User: The target is a YwqK family antitoxin from an Elusimicrobiota toxin-antitoxin system.

Target sequence: MVDIVRKTTSLNDPLHVGFVRTYYVDGKEVYSETLDKNLDIEKHSGTMPDGTVKEFFENGKLYFECEFKNGQRNGACKIYFDNGKVSIEKFYENGMLQGKARVFHPTGRLYKEFSYVDDIQDGKQVKYYPDGKVLETAEYKKGYLNGICKVYTPDGDLRSECTYKNDKIVGDKIIYHPNGTIALISPHKDGKPHGVTKKFSETGELIEEWFFEDGILTLKKVH

Starting minibinder: MKEKIENPLKERFNMDIEDKELQELIDEFLNGKINFKEFARYLQLLGQKKGKKFSPEELELIFK

The two are predicted to dock like this:
Amino acid sequence: MVDIVRKTTSLNDPLHVGFVRTYYVDGKEVYSETLDKNLDIEKHSGTMPDGTVKEFFENGKLYFECEFKNGQRNGACKIYFDNGKVSIEKFYENGMLQGKARVFHPTGRLYKEFSYVDDIQDGKQVKYYPDGKVLETAEYKKGYLNGICKVYTPDGDLRSECTYKNDKIVGDKIIYHPNGTIALISPHKDGKPHGVTKKFSETGELIEEWFFEDGILTLKKVH
Amino acid sequence: MKEKIENPLKERFNMDIEDKELQELIDEFLNGKINFKEFARYLQLLGQKKGKKFSPEELELIFK
């Protein structure tokens, strides 16, 4: 395995925002690629060696580290904060994102965890508060929100839940009072509020009804 | 909503959220004048001018 140094030069073109990645072995350029704003390779030269690619902050601290094989990312890829802690961790197989991906706070605590299958987000996503308690859970299928989404308070209580189908809320979005009873229940159609949203007191009394048509509030009834 | 963009920029990238150029860029994104890929790339360029190193890929994972 060869140690490879990468340097990234941003192209400061107001009309075309891209950059060049240049790869060095023992100080000698062996490969370069020009990337457009979508991170697609527009052109390249040379041959990408197998090995561990590293890129550094200007102060010499490690910024990026990724394994490469057969011209592709293959293995662990990490990005670091300038305090030396991991910021992002991903895994590649034959150039494609696979398995768990993690995003961290600068403190080193987990912020977000999710999964890929063949470059496409698939499976459970979890976001965390800075103290490590769960902030949000969501389900993805083939790159779309699809399944139950739950949001929690900093104290760990369920705050809200809904169900997605292909990035659109279906059925009821439910918001809870701190005591665990329903505060708001909001029917949705095609990802928009529809029908009657009901608001309840902490003791379960219906106190308001909000009437929606195509996501637009048309009438508010106070009891 | 603006806090969901400002907080990670301050906390993760140590950006000055009171910076006028940064605020204008955030406003353009929130008002729909630019899309997320444009926002991420312009933010990288602004960050580079301020001595910050990050990539559009990082921004995509954090904000999306």

Model: All structures and binding outcomes here are computed predictions that still need experimental testing.

User: The first candidate has phenylalanine in place of Leu45, arginine in place of Glu57 and tryptophan in place of Ile62. On the target, Leu45 grazes Ser10 and Val17, Glu57 salt-bridges Arg21 and meets Leu39, and Ile62 brushes Tyr111. Describe how it binds compared with the reference, meaning the best design so far.

Model: It is predicted to bind far more weakly, with no reliable pose. Arginine may repel target Arg21, though any of the swaps could contribute.

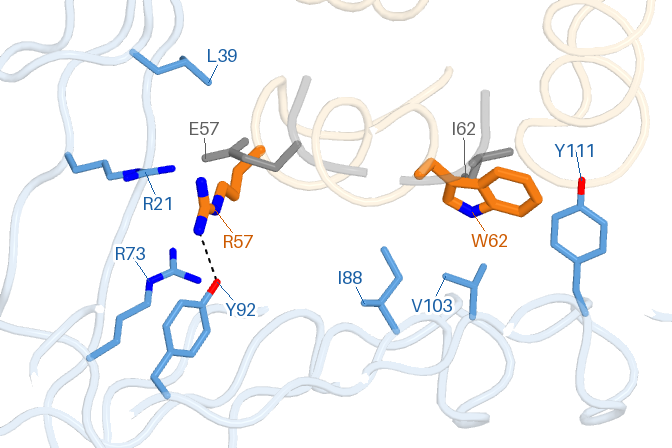
Binder Arg57 and Trp62 with target Arg21, Leu39 and Tyr111; old side chains are gray, new ones orange and target residues blue. Throughout, dashed lines are the polar contacts of just the one model drawn; the discussion ignores those that don't recur across predictions.

User: Binder Tyr42 rests on target Val17, Lys53 salt-bridges target Glu55 and lies against Phe56, Phe57 and Tyr63, and Phe54 grazes that tyrosine. What happens with leucine, tryptophan and tyrosine in their respective places?

Model: Predicted binding gets much weaker, and the placement is uncertain. Losing lysine's charge pairing is one plausible cause.

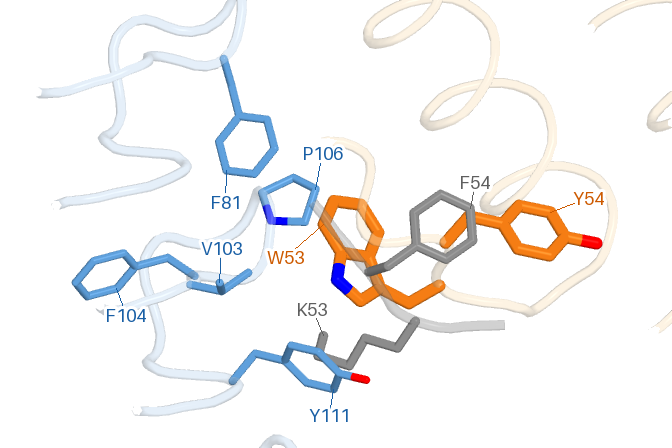
Binder Trp53 and Tyr54, reference overlaid, with target Phe81, Phe104 and Tyr111.

User: With only glutamine in place of Tyr42, which leans on target Val17, is the candidate a poorer binder?

Model: Yes, a far poorer one in the prediction, without a dependable pose. Polar glutamine probably covers valine less well than an aromatic ring does.

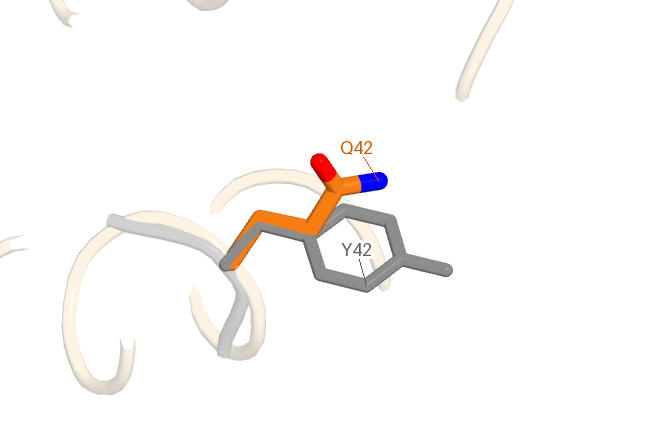
Glutamine in place of binder Tyr42, reference overlaid.

User: True or false: aspartate in place of Glu57, the partner of target Arg21 and Leu39, strengthens binding.

Model: False; computed binding gets weaker. The new contacts are uncertain, but the charge is unchanged, which suggests that glutamate's extra reach matters.

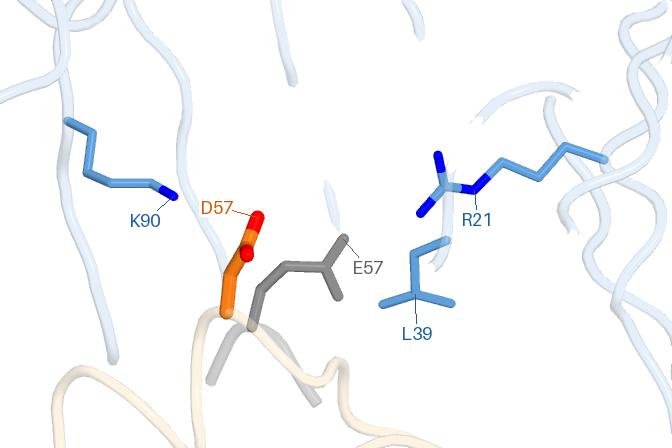
Binder Asp57 with target Arg21, Leu39 and Lys90.

User: Take valine in place of Arg12, valine in place of Ser55 and lysine in place of Leu61. On the target, Arg12 lies against Phe81 and hydrogen-bonds to Ser87 and Phe104's backbone, Ser55 skims Tyr63, and Leu61 nestles against Ile88, Lys90 and Phe114, its backbone bonding to Lys112. How does binding compare?

Model: It is expected to be much weaker than the reference's, and no clear pose emerges. Lost arginine hydrogen bonds or a positive charge near target lysines could each be responsible.

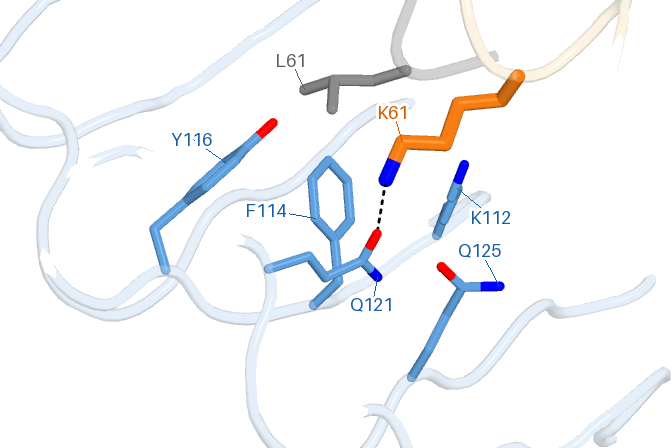
Binder Lys61, reference overlaid, with target Lys112, Phe114 and Tyr116.

User: What happens with histidine in place of Glu11, valine in place of Leu45 and phenylalanine in place of Leu61? Glu11 grazes target Pro106, Leu45 brushes target Ser10 and Val17, and Leu61 sits on the target's Ile88 and Phe114 patch.

Model: Modelled binding falls sharply, leaving the contacts unclear. Phenylalanine might crowd that patch, but its effect isn't isolated.

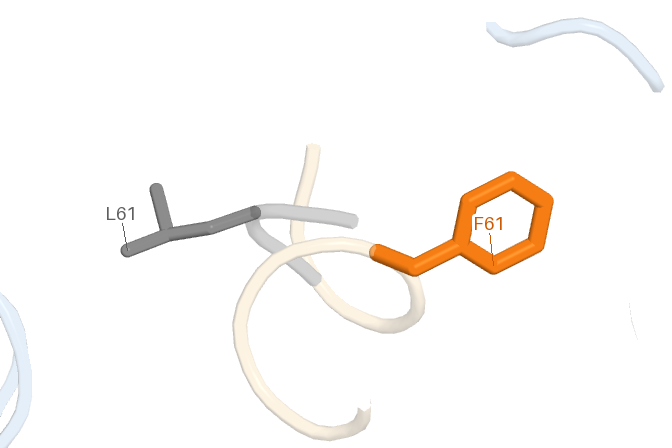
Phenylalanine in place of binder Leu61, reference overlaid.

User: Binder Gln48 hydrogen-bonds to target Ser10, Phe54 skims target Tyr63, and Glu57 pairs with target Arg21. Do serine, valine and tyrosine in their respective places make a poorer binder?

Model: Yes, it is predicted to be far poorer, with no settled placement. Tyrosine cannot keep the salt bridge, and serine may be too short for glutamine's hydrogen bond.

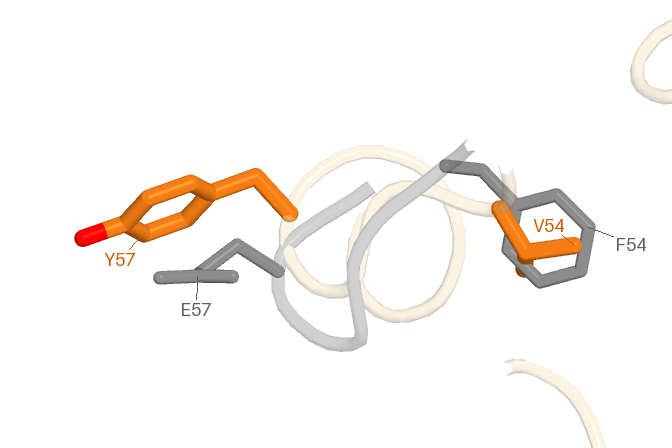
Binder Tyr57 and Val54, reference overlaid.

User: Binder Arg41 lies on target Val17 and Phe19, Tyr42 shares that valine, and Gln48 bonds to target Ser10. True or false: phenylalanine, arginine and methionine in their respective places strengthen binding.

Model: False; predicted binding gets much weaker, and the pose is unreliable. Removing Tyr42 may be enough, given the glutamine result, so this says little about position 41.

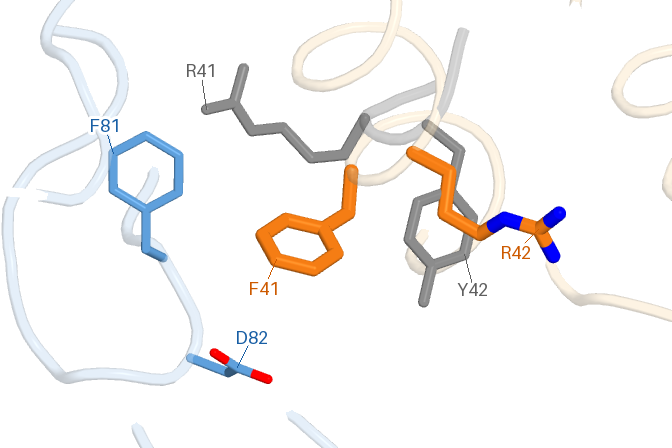
Binder Phe41 and Arg42, reference overlaid, with target Phe81 and Asp82.

User: Consider methionine in place of both Arg41 and Leu61, with glutamine in place of Glu58. On the target, Arg41 covers Val17 and Phe19, Leu61 covers Ile88, Lys90 and Phe114, and Glu58 hydrogen-bonds to Tyr63 while touching Ile79 and Ile88. Describe the binding.

Model: It is computed to be far weaker than the reference's. With no trustworthy pose, the contacts cannot explain why.

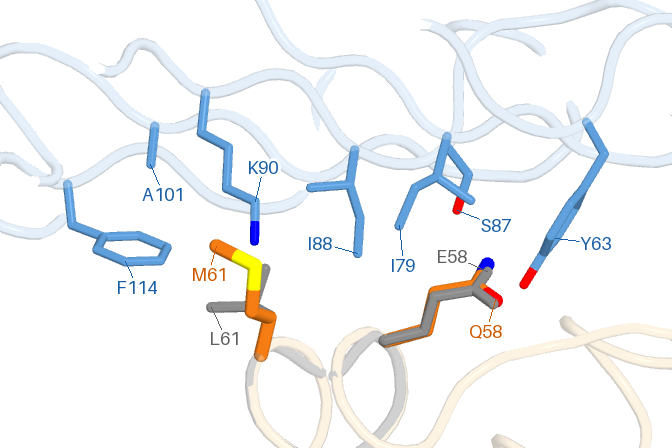
Binder Met61 and Gln58 with target Tyr63, Ile88 and Phe114.

User: What happens with just aspartate in place of Glu58, which meets target Tyr63, Ile79 and Ile88?

Model: Predicted binding improves, and this becomes the reference. Asp58 keeps Ile88 and trades the other contacts for a salt bridge with target Lys90, which may explain the gain. Elsewhere, binder Phe54's backbone bonds to target Tyr63, binder Lys64 bonds to target Gln121, and binder Ile62 takes over from Leu61 against target Ile88.

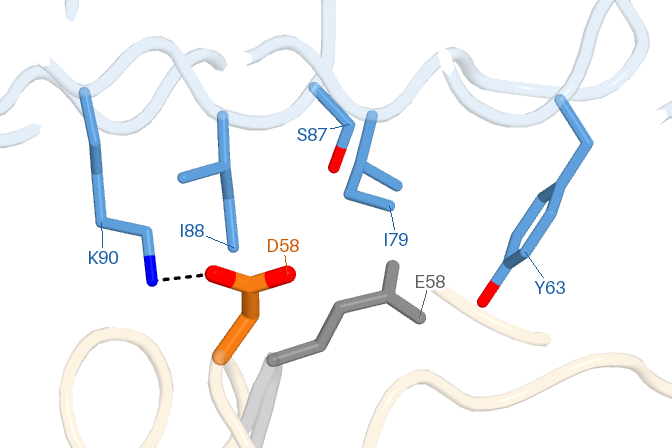
Binder Asp58 with target Tyr63, Ile88 and Lys90.

User: Does threonine in place of Glu11, which only brushes target Pro106, make a poorer binder?

Model: Yes, a much poorer one as modelled, with an uncertain pose. So slight a contact doesn't explain it; perhaps beta-branched threonine unsettles the binder's first helix.

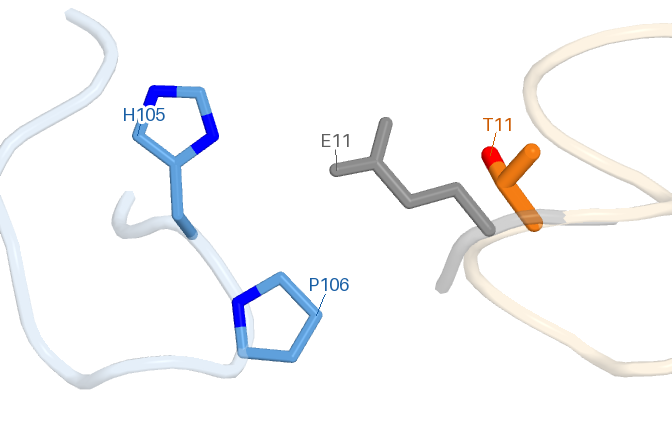
Binder Thr11 with target His105 and Pro106.

User: In the reference, Arg41 lies on target Val17 and Phe19, hydrogen-bonding to Ser10 and the backbone of Val17 and Gly18. True or false: leucine in place of Arg41 strengthens binding.

Model: True, predicted binding improves, so Leu41 joins Asp58 in the reference. Leucine sits against target Val17, Phe19 and Lys37. Binder Gln44 gains target Phe19, and binder Leu45 gains target Ser10 and Asn12. A better nonpolar fit seems to outweigh the hydrogen bonds lost from binder Arg41, Gln48 and Phe54, and Lys53's looser fit against target Glu55.

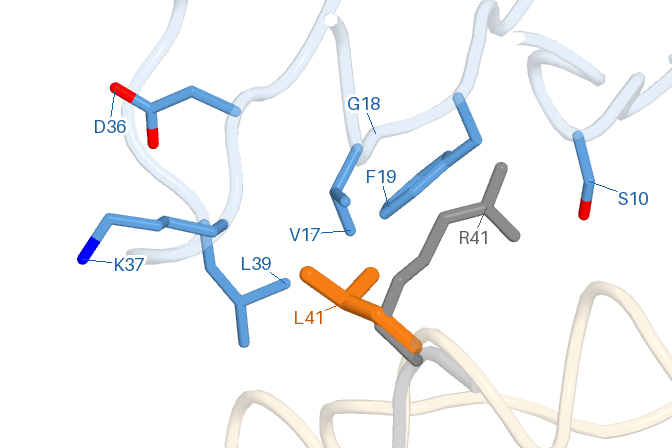
Binder Leu41 with target Val17, Phe19 and Lys37.

User: Binder Lys53, in a loop, still salt-bridges target Glu55 beside Phe56, Phe57 and Tyr63. Describe binding with leucine in its place.

Model: It is expected to be far weaker, with no convincing pose. This aromatic patch apparently needs a long chain with a positive tip to pair with Glu55.

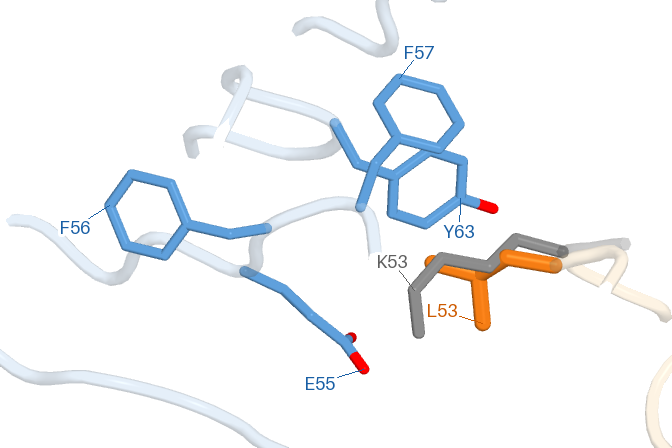
Binder Leu53 with target Glu55, Phe56, Phe57 and Tyr63.

User: What happens with glutamate in place of Arg12, which engages target Phe81, Ser87 and Phe104's backbone?

Model: Computed binding drops steeply, and the placement is doubtful. The likely reason is that glutamate is shorter and cannot donate arginine's hydrogen bonds.

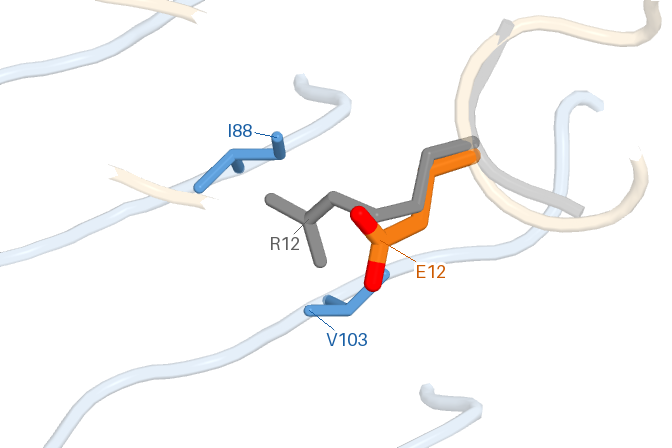
Binder Glu12, reference overlaid, with target Ile88 and Val103.

User: Take arginine in place of Leu45, alanine in place of Pro56 and glutamate in place of Asp58. On the target, Leu45 touches Ser10 and Asn12, Pro56 touches Phe19 and Leu39, and Asp58 meets Ile88 and salt-bridges Lys90. Is this a poorer binder?

Model: No, it is predicted to be a better one, and becomes the reference. Arg45 rests on target Ser10, Ala56 has no lasting contact, and Glu58 regains target Ile79 and the Tyr63 hydrogen bond. Binder Lys53 and Leu61 settle back against target Glu55 and Ile88, respectively. Binder Ile62 leaves Ile88, and the backbone hydrogen bonds linking binder Glu57 and Leu61 to target Lys90 and Lys112 disappear. Replacing proline may let the fourth helix reseat, but no single swap can be credited.

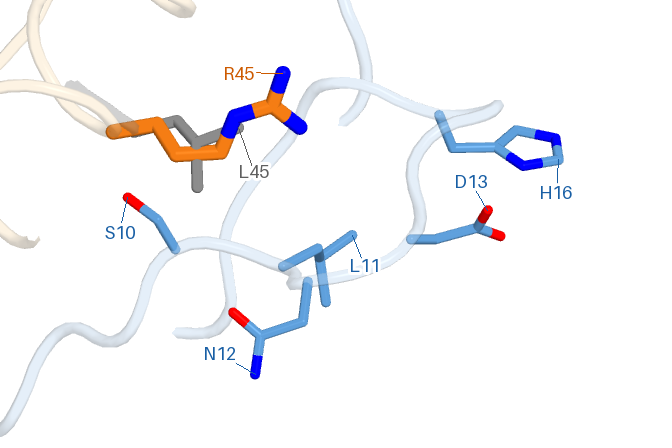
Binder Arg45 with target Ser10, Asn12 and Asp13.

User: Which design is best overall?

Model: That last candidate, predicted to bind far better than the start. It carries Leu41, Arg45 and Ala56, with position 58 back to glutamate.

Final sequence: MKEKIENPLKERFNMDIEDKELQELIDEFLNGKINFKEFALYLQRLGQKKGKKFSAEELELIFK

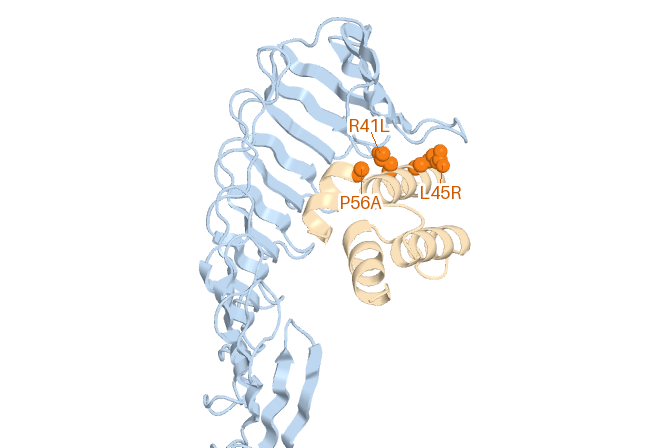
The final complex, with the target pale blue, the binder pale orange and side chains that differ from the start as orange spheres.

User: What does this target want from a binder?

Model: The predictions favor long, charged anchors: Arg12 against target Phe81, Ser87 and Phe104; Lys53 against target Glu55 and its aromatic neighbors; and Glu57 pairing with target Arg21 and Arg73. Position 58 suits an acid, with glutamate reaching target Tyr63 or aspartate reaching target Lys90.

They also favor nonpolar cover for the target's strands: Leu41 over Val17 and Phe19, Tyr42 over Val17, and Leu61 over Ile88 and Phe114. Binder Arg45 and Gln48 add contacts at target Ser10.

They argue against reversing Arg12's charge, making Lys53 nonpolar, shortening Glu57, or placing glutamine at 42 or threonine at 11. Replacements for Leu61 appear only alongside other swaps, so the case for keeping it is less certain.